Scientist: The target is a mitochondrial import inner membrane translocase subunit from Lichtheimia, possibly one domain of it: MADGEQGLPGGLGGVSTDPTTPKQTVDDYLKQYGGPNSALSKNCDPECSAAADEQKRQECYKTCIKAIAPLMDLPEPQF

The starting antibody Fv is: VH: EVQLVESGGGLVQPGGSLRLSCAASGFTFSSSVMTWVRQAPGKGLEWIGYISGRSGTTYYASWAKSRSTISRDTSKNTVYLQMGSLRAEDMAVYYCARAHLESIGTLDAWGQGTTVTVSS VL: AIRMTQSPSSFSASTGDRVTITCQASESVSAYLSWYQQKPGKAPKLLIYYTNKLASGVPSRFSGSGSGTDFTLTISSLQPEDFATYYCAQPRFFYGLSIVFGGGTKVEIK

This is the structural model for those sequences.
Amino acid sequence: MADGEQGLPGGLGGVSTDPTTPKQTVDDYLKQYGGPNSALSKNCDPECSAAADEQKRQECYKTCIKAIAPLMDLPEPQF
Amino acid sequence: EVQLVESGGGLVQPGGSLRLSCAASGFTFSSSVMTWVRQAPGKGLEWIGYISGRSGTTYYASWAKSRSTISRDTSKNTVYLQMGSLRAEDMAVYYCARAHLESIGTLDAWGQGTTVTVSS
Amino acid sequence: AIRMTQSPSSFSASTGDRVTITCQASESVSAYLSWYQQKPGKAPKLLIYYTNKLASGVPSRFSGSGSGTDFTLTISSLQPEDFATYYCAQPRFFYGLSIVFGGGTKVEIK
């Protein structure tokens, strides 16, 4: 257990967990607010769906979604 | 028919301010992304900023951010531009425009503009 | 910051000519590029969006193409109403949200 340094005092066992707020994935966001006819996908897909690998695809979508979601009145992503 | 009508232009003094209005009709204003763009005499087009539909979220060009405010009033179908600390380079025709829903940054409807002249 | 360079800045042409206007980005950009037509004393009018899609009511003699750094607007047979200034524009999502316009290309009667 090497993760006890995250700002916790050295309490009992030194273990911290946060099971209550899982981060939203790009694919979760796209599943909820995207789709081939959605404004979100029409704005982000042309560049991001052609990314060279999954890591680059993820970063492309994170950047695009963060930039345009506020303009489209979509919820702020919790990536 | 989509119409955008700008008003509020005129002669202002250096260091002064302007408040422009853009009255919209012929489309669903409450969900539309609106923009302001200006054009100095004999020059090209220069983007100023966006305002989102229902939330009113704004984003500005870096040069405009410190002295500009874009706002909207959905009850009047109107978008506003306030700009302070005016200088000679702010002399321009100011346009409002509607952003294309499927390609943000593409401006598919434009008003005829309102002219701001900054006196010396 | 990205620059969009249009060439030529102006030129003369005759009715019936095939006209090609270029827009070059200082770095590789997305296909969100749009083209606008502006006549003297008038507001700009959207011609083409997303590189090659015609806006509503735009005649089929207008076309767009390109990718990466190089984009073109083509008028297949220039008409009298096509003498105007043309602007390209590129939104920027990956370096901060903005719109960058090209400097314009003026098409004049020869």
């Amino acid at each position: 257990m090497a993760d006890g340094e995250q700002g916790l005092p050295g309490g009992l066992g030194g273990v911290s967990t946060d099971p209550t707020t899982p981060k939203q994935t790009v694919d979760d966001y796209l599943k909820q607010y995207g789709g081939p006819n959605s404004a979100l996908s029409k704005n982000c897909d042309p560049e991001c769906s052609a990314a060279a690998d999954e890591q680059k695809r993820q970063e492309c979508y994170k950047t695009c979604i963060k930039a345009i979601a506020p303009l489209m009145d979509l919820p702020e992503p919790q990536f | 028919e989509v119409q955008l009508v700008e008003s509020g232009g005129g002669l202002v003094q250096p260091g002064g301010s302007l408040r422009l209005s853009c009255a919209a009709s012929g489309f669903t204003f409450s969900s539309s992304v609106m923009t302001w763009v200006r054009q100095a005499p004999g020059k090209g087009l220069e983007w100023i900023g966006y305002i989102s539909g229902r939330s009113g979220t704004t984003y500005y060009a870096s040069w405009a951010k410190s002295r500009s405010t874009i706002s909207r009033d959905t009850s009047k179908n109107t978008v506003y531009l306030q700009m302070g600390s005016l200088r000679a380079e702010d002399m321009a025709v100011y346009y409002c425009a509607r952003a294309h829903l499927e390609s943000i940054g593409t401006l598919d409807a434009w008003g005829q503009g309102t002219t701001v002249t900054v006196s010396s | 910051a990205i620059r969009m360079t249009q060439s030529p800045s102006s030129f003369s042409a005759s009715t019936g000519d095939r006209v090609t206007i270029t827009c070059q980005a200082s770095e590789s950009v997305s296909a969100y590029l749009s083209w606008y037509q502006q006549k003297p004393g008038k507001a700009p009018k959207l011609l083409i969006y997303y590189t090659n899609k015609l806006a509503s009511g735009v005649p089929s003699r207008f076309s767009g193409s390109g990718s990466g750094t190089d984009f073109t607007l083509t008028i297949s047979s220039l008409q009298p109403e096509d003498f105007a200034t043309y602007y390209c524009a590129q939104p920027r999502f990956f370096y901060g949200l903005s719109i960058v316009f090209g400097g314009g290309t003026k098409v004049e009667i020869k």

Where do they meet?

Colleague: On a mostly helical surface spanning target Ala39 to Glu47 and Thr63 to Met72, plus Asp73 in a loop. The heavy chain surrounds Leu71 and reaches Lys42, Asn43 and Asp73, while the light chain covers Pro46, Thr63, Ala67 and Ile68. Numbering runs sequentially along each chain. All structures and binding effects here are predictions, not measurements.

Scientist: Explain what heavy-chain Ser55→Asn + light-chain Ser30→Arg + Phe93→Leu + Leu97→Tyr does to binding.

Colleague: It leaves predicted binding about the same. Asn55 keeps the hydrogen bonds to target Asp73, Arg30 forms a salt bridge with Glu47, and Tyr97 bonds to Ala67's backbone. Leu93, however, loosens against Ala67 and Ile68, so gains and losses may cancel. The starting design remains the template, on which the next trial builds.

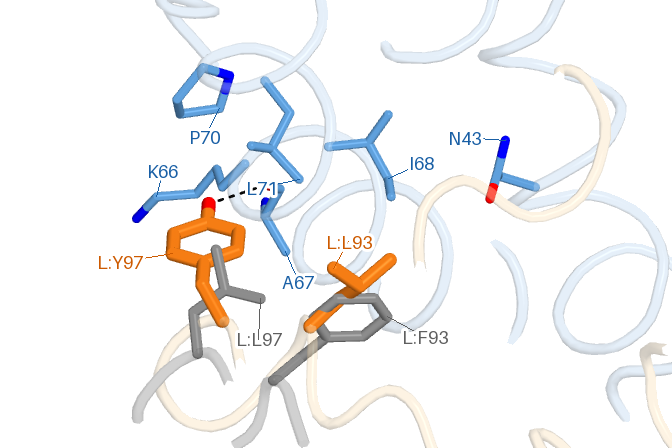
Light-chain Leu97→Tyr and Phe93→Leu near target Ala67, Ile68 and Leu71, with the old binder overlaid on the new pose (old side chains gray, new orange, target blue). Throughout, dashed lines are the polar contacts of just the one model drawn; the discussion ignores those that don't recur across predictions.

Scientist: Could heavy-chain Ser52→Leu weaken the interaction?

Colleague: Yes, it likely weakens it greatly. Ser52 sits against target Leu71, and with leucine no reliable pose emerges. There may be too little room for the larger side chain.

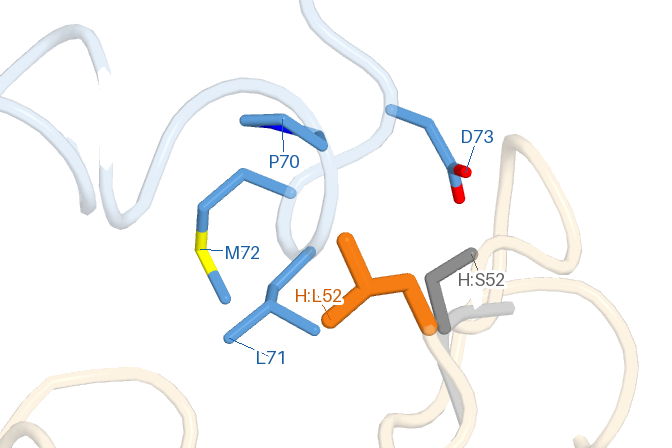
Heavy-chain Ser52→Leu laid onto the earlier pose, beside target Pro70 to Asp73.

Scientist: Is binding worse or better with heavy-chain Tyr50→His + Glu102→Tyr + light-chain Tyr32→Pro + Tyr50→Phe?

Colleague: Worse, as modelled, and the pose shifts. His50 lets go of target Leu71, Tyr102 touches Lys42 but cannot keep the salt bridge, and Pro32 loses the hydrogen bond to Asn43. Phe50 moves from Pro46 to Lys42. Any of these could contribute.

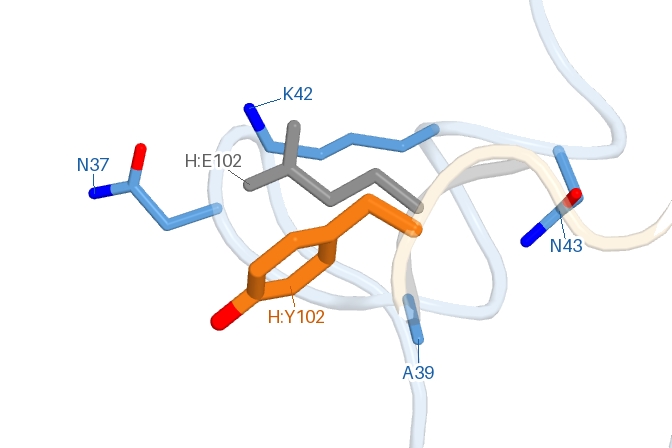
Heavy-chain Glu102→Tyr near target Ala39, Lys42 and Asn43.

Scientist: Explain what heavy-chain Gly53→Leu does.

Colleague: It enhances predicted binding. The glycine in CDR-H2 only grazes target Leu71 and Asp73. Leucine lies against Met72 and Asp73, and its backbone hydrogen-bonds to Leu71's backbone. The added side chain probably fills spare space and steadies the loop. This becomes the template.

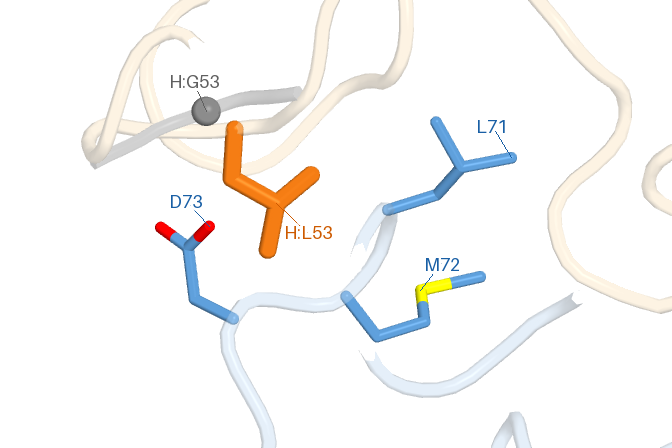
Heavy-chain Gly53→Leu beside target Leu71, Met72 and Asp73.

Scientist: Could light-chain Tyr32→Asn weaken the interaction?

Colleague: Unlikely; it should stay similar. The shorter asparagine gives up tyrosine's contacts with target Asn43 and Glu47, but light-chain Ser30 gains a hydrogen bond to Glu47, which may compensate. The template stays.

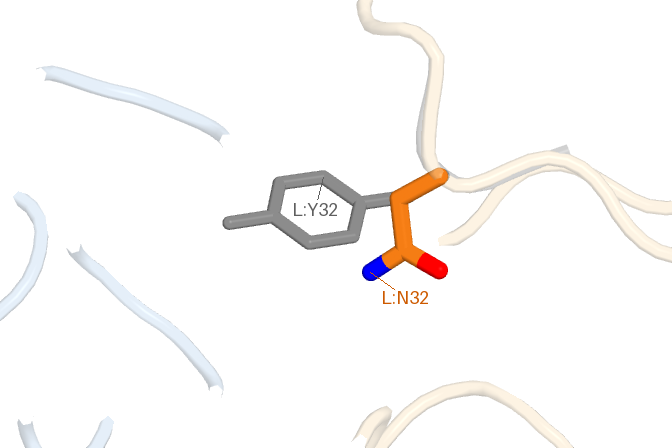
Light-chain Tyr32→Asn, with the old binder overlaid on the new pose and no target residue close enough to draw.

Scientist: Is binding worse or better with heavy-chain Ser52→Leu, now that Leu53 is present?

Colleague: Far worse, by prediction. Serine touches target Leu71 and hydrogen-bonds to Asp73, whereas leucine holds neither. The pose shifts, and heavy-chain Tyr50 and Leu53 lose Leu71 too. Crowding again seems likely.

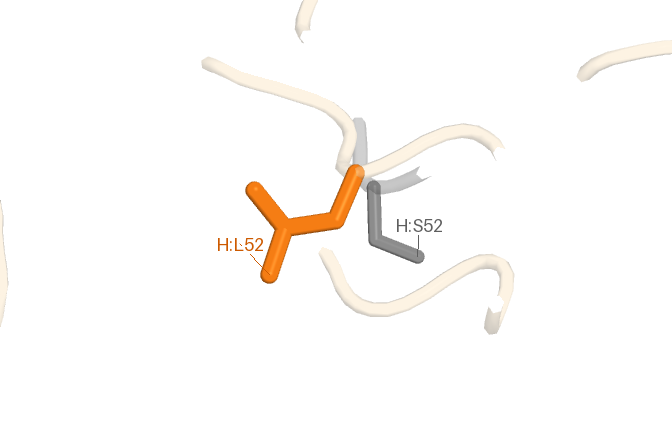
Heavy-chain Ser52→Leu, with the old binder overlaid on the new pose and no target residue within drawing range.

Scientist: Explain the effect of light-chain Tyr32→Arg + Tyr50→Val + Phe93→Tyr + Phe94→Leu.

Colleague: Computed binding hardly moves, so the template stands. Val50 and Leu94 lose target Pro46 and Thr63, respectively. Arg32 keeps the bond to Asn43's backbone, while Tyr93 adds another and spreads across Cys64, Ala67 and Ile68, perhaps offsetting the losses.

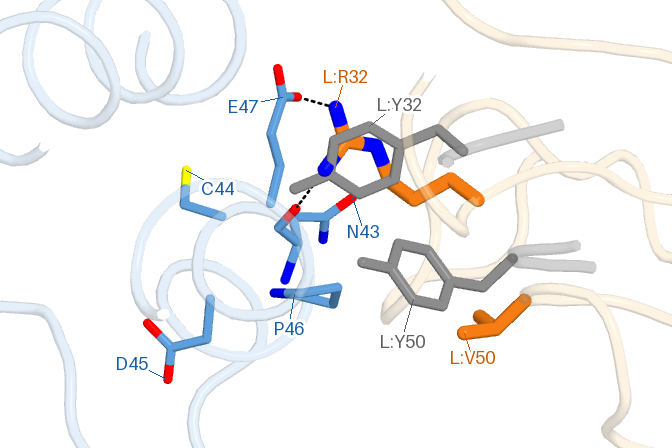
Light-chain Tyr32→Arg and Tyr50→Val along target Asn43 to Glu47.

Scientist: Could light-chain Ala31→Ile weaken the interaction?

Colleague: Unlikely; similar binding is expected. A backbone hydrogen bond to target Glu47 gives way to nonpolar contact with Pro46, apparently an even trade. The template keeps alanine.

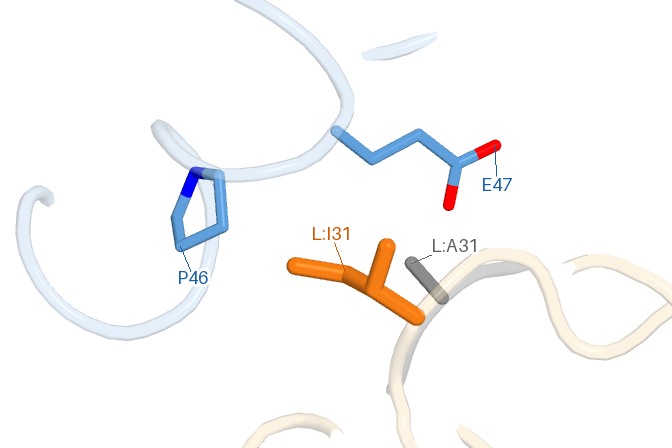
Light-chain Ala31→Ile beside target Pro46 and Glu47.

Scientist: Is binding worse or better with heavy-chain Ser55→Asp + light-chain Ser30→Arg + Phe93→Pro + Leu97→Phe?

Colleague: Much worse in the model, with no dependable pose from which to read contacts. Asp55 would put a negative charge where serine bonds to target Asp73. Pro93 removes the ring against Ala67, and Phe97 adds bulk by Leu71. Arg30 is tolerated in the first trial, so the other three are likelier causes.

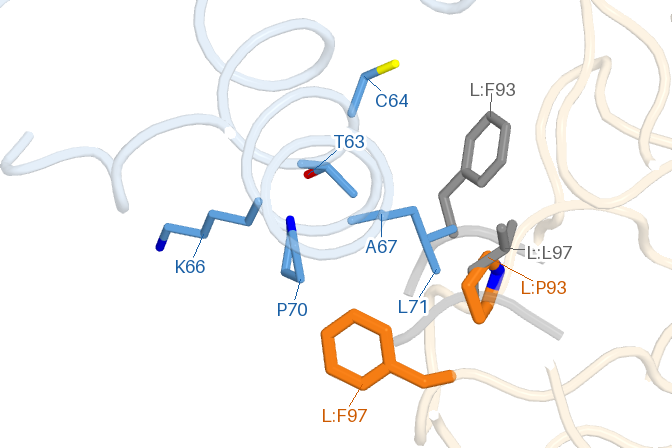
Light-chain Leu97→Phe and Phe93→Pro near target Cys64, Ala67 and Leu71.

Scientist: Explain what heavy-chain Arg54→Ser + light-chain Ala31→Ile + Tyr32→Gln + Phe94→Gly does.

Colleague: It improves predicted binding, and all four enter the template. Ser54 keeps the backbone bond to target Asp73 and adds another hydrogen bond. Gln32 retains the bond to Asn43 and gains one to Glu47. Ile31 meets Pro46, while Gly94 nearly releases Thr63. The extra polar contacts may help, but no single change can take the credit.

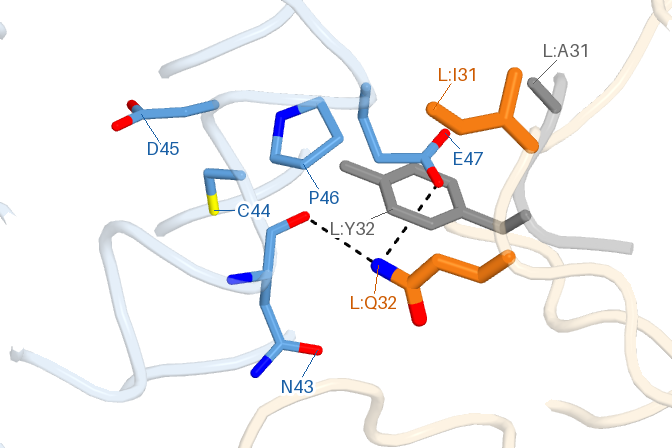
Light-chain Tyr32→Gln and Ala31→Ile near target Asn43, Pro46 and Glu47.

Scientist: Could heavy-chain Ser54→His + Thr57→Ile + Tyr59→Glu + light-chain Ile31→Trp weaken the interaction?

Colleague: Yes, it likely does. His54 keeps only the backbone bond to target Asp73, and Glu59 loses tyrosine's hold on Ala67 and Leu71, a nonpolar patch poorly suited to a charge. Ile57 still meets Pro70, and Trp31 covers Pro46 and Glu47, evidently without making up the difference.

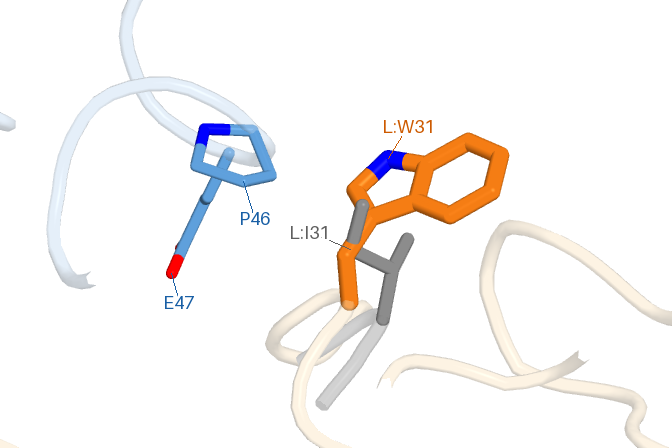
Light-chain Ile31→Trp beside target Pro46 and Glu47.

Scientist: Is binding worse or better with light-chain Ser30→Val + Gly96→Leu?

Colleague: Neither, in the prediction, so neither change is kept. Val30 rests against target Glu47 instead of hydrogen-bonding to it, and Leu96, like glycine, only brushes Ala67. Both positions seem peripheral.

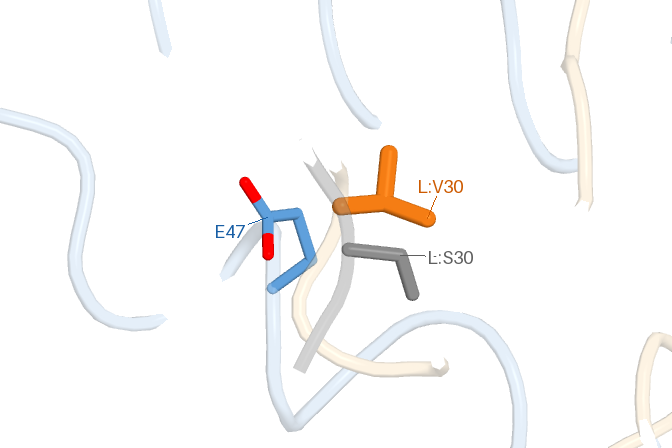
Light-chain Ser30→Val beside target Glu47.

Scientist: Explain what heavy-chain Val33→Ser + Thr57→Arg does.

Colleague: It severely impairs predicted binding. Ser33 nearly loses target Leu71, and Arg57 nearly loses Pro70. Heavy-chain Leu53 and Tyr59 also lose their hydrogen bonds to the target backbone. More polar side chains probably suit this hydrophobic stretch poorly, though the two effects cannot be separated.

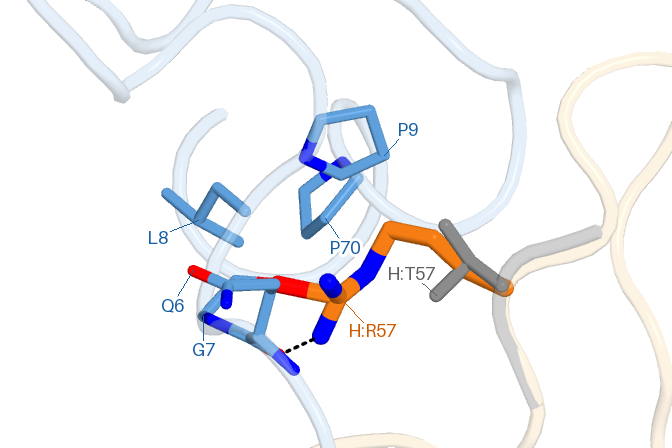
Heavy-chain Thr57→Arg near target Pro70 and Gln6 to Pro9, with the old binder overlaid on the new pose.

Scientist: Could heavy-chain Val33→Trp + Ser55→Thr weaken the interaction?

Colleague: Yes, a large loss is expected. Trp33 contacts target Met72 instead of Leu71, and Thr55 touches Asp73 without serine's hydrogen bonds. Heavy-chain Leu53 and Ser54 lose their backbone bonds as well, suggesting that the extra bulk displaces CDR-H2.

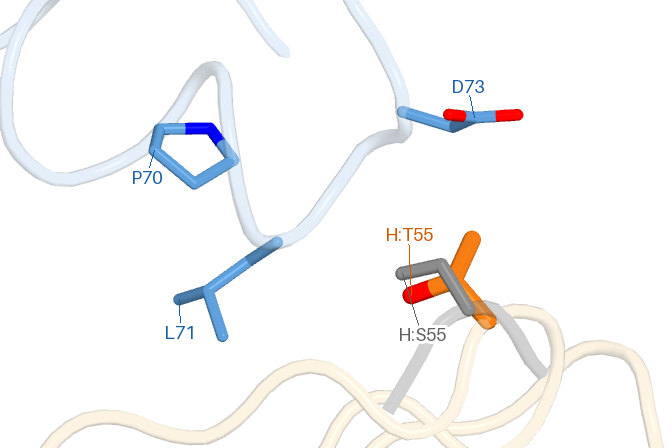
Heavy-chain Ser55→Thr near target Pro70, Leu71 and Asp73, with the old binder overlaid on the new pose.

Scientist: Is binding worse or better with heavy-chain Ser55→Gly + Glu102→Asp?

Colleague: Better, as computed, and both join the template. Gly55 gives up the hydrogen bonds to target Asp73, while Asp102 keeps the salt bridge with Lys42. The contacts do not explain the gain. Glycine might ease the loop's turn, or the shorter acid might fit better.

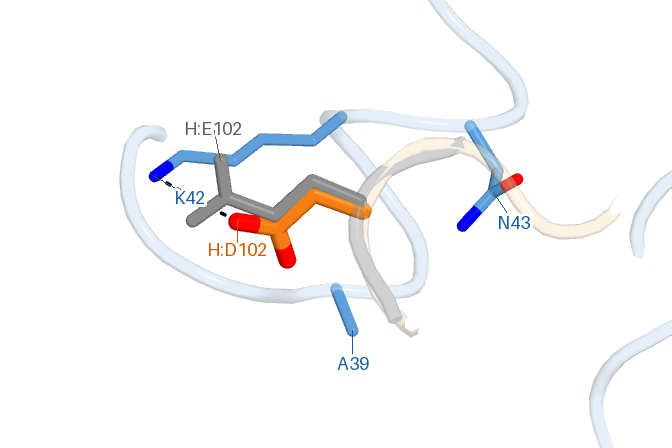
Heavy-chain Glu102→Asp near target Ala39, Lys42 and Asn43.

Scientist: Explain what heavy-chain Leu101→Pro + light-chain Tyr95→Gly does.

Colleague: It leaves predicted binding much as it is, so the template holds. Pro101 retains the backbone bond to target Asn43 and loses Met72, which heavy-chain Val33 picks up. Neither residue at light-chain 95 makes lasting contact.

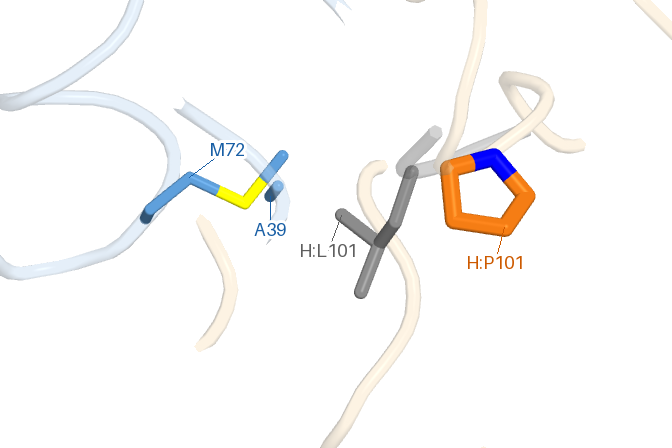
Heavy-chain Leu101→Pro near target Ala39 and Met72.

Scientist: Could heavy-chain Ser52→Ala + Ser54→Thr + Leu101→Ile + light-chain Ser30→Asp weaken the interaction?

Colleague: Yes, it likely weakens it. Ala52 still touches target Leu71, Thr54 keeps the bonds to Asp73, and Ile101 trades Met72 for Ala39. Asp30 replaces a hydrogen bond to Glu47 with a nearby like charge, a plausible cause that this combination does not isolate.

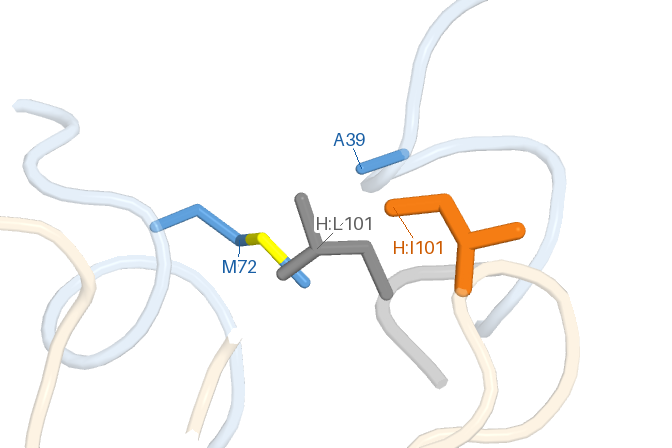
Heavy-chain Leu101→Ile near target Ala39 and Met72.

Scientist: Which design comes out best overall?

Colleague: The one carrying heavy-chain Gly53→Leu + Arg54→Ser + Ser55→Gly + Glu102→Asp + light-chain Ala31→Ile + Tyr32→Gln + Phe94→Gly. It is predicted to bind far better than the start, with a confidently modelled interface: VH: EVQLVESGGGLVQPGGSLRLSCAASGFTFSSSVMTWVRQAPGKGLEWIGYISLSGGTTYYASWAKSRSTISRDTSKNTVYLQMGSLRAEDMAVYYCARAHLDSIGTLDAWGQGTTVTVSS VL: AIRMTQSPSSFSASTGDRVTITCQASESVSIQLSWYQQKPGKAPKLLIYYTNKLASGVPSRFSGSGSGTDFTLTISSLQPEDFATYYCAQPRFGYGLSIVFGGGTKVEIK

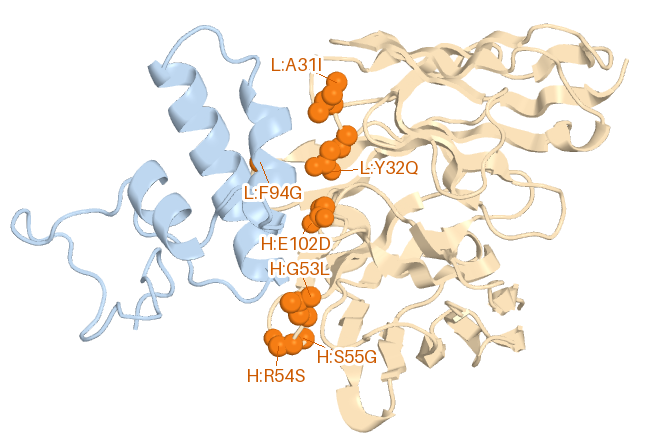
The whole final complex, with the target pale blue, the binder pale orange and side chains that differ from the start as orange spheres.

Scientist: What does this target want from a binder?

Colleague: Above all, the predictions favor a close fit around target Pro70 to Asp73. On the heavy chain, that means Val33, Tyr50, Tyr59 and a small residue at 52 against Leu71, with Thr57 on Pro70. Leu53, the only change that improves predicted binding by itself, covers Met72. Ser54 hydrogen-bonds to Asp73, and 55 can be glycine.

In CDR-H3, they favor an acid at heavy-chain 102 facing target Lys42, and backbone bonds from 101 and 104 to Asn43. The light chain is more forgiving. The best design has Ile31 and Tyr50 on target Pro46, neutral polar Ser30 and Gln32 toward Glu47 and Asn43, and Phe93 against Cys64 and Ile68.

The clearest thing to avoid is bulk at heavy-chain 52. With less certainty, since these changes come in combinations, the predictions also disfavor serine or tryptophan at heavy-chain 33, charges at heavy-chain 57 or 59, and acids facing target Glu47 or Asp73.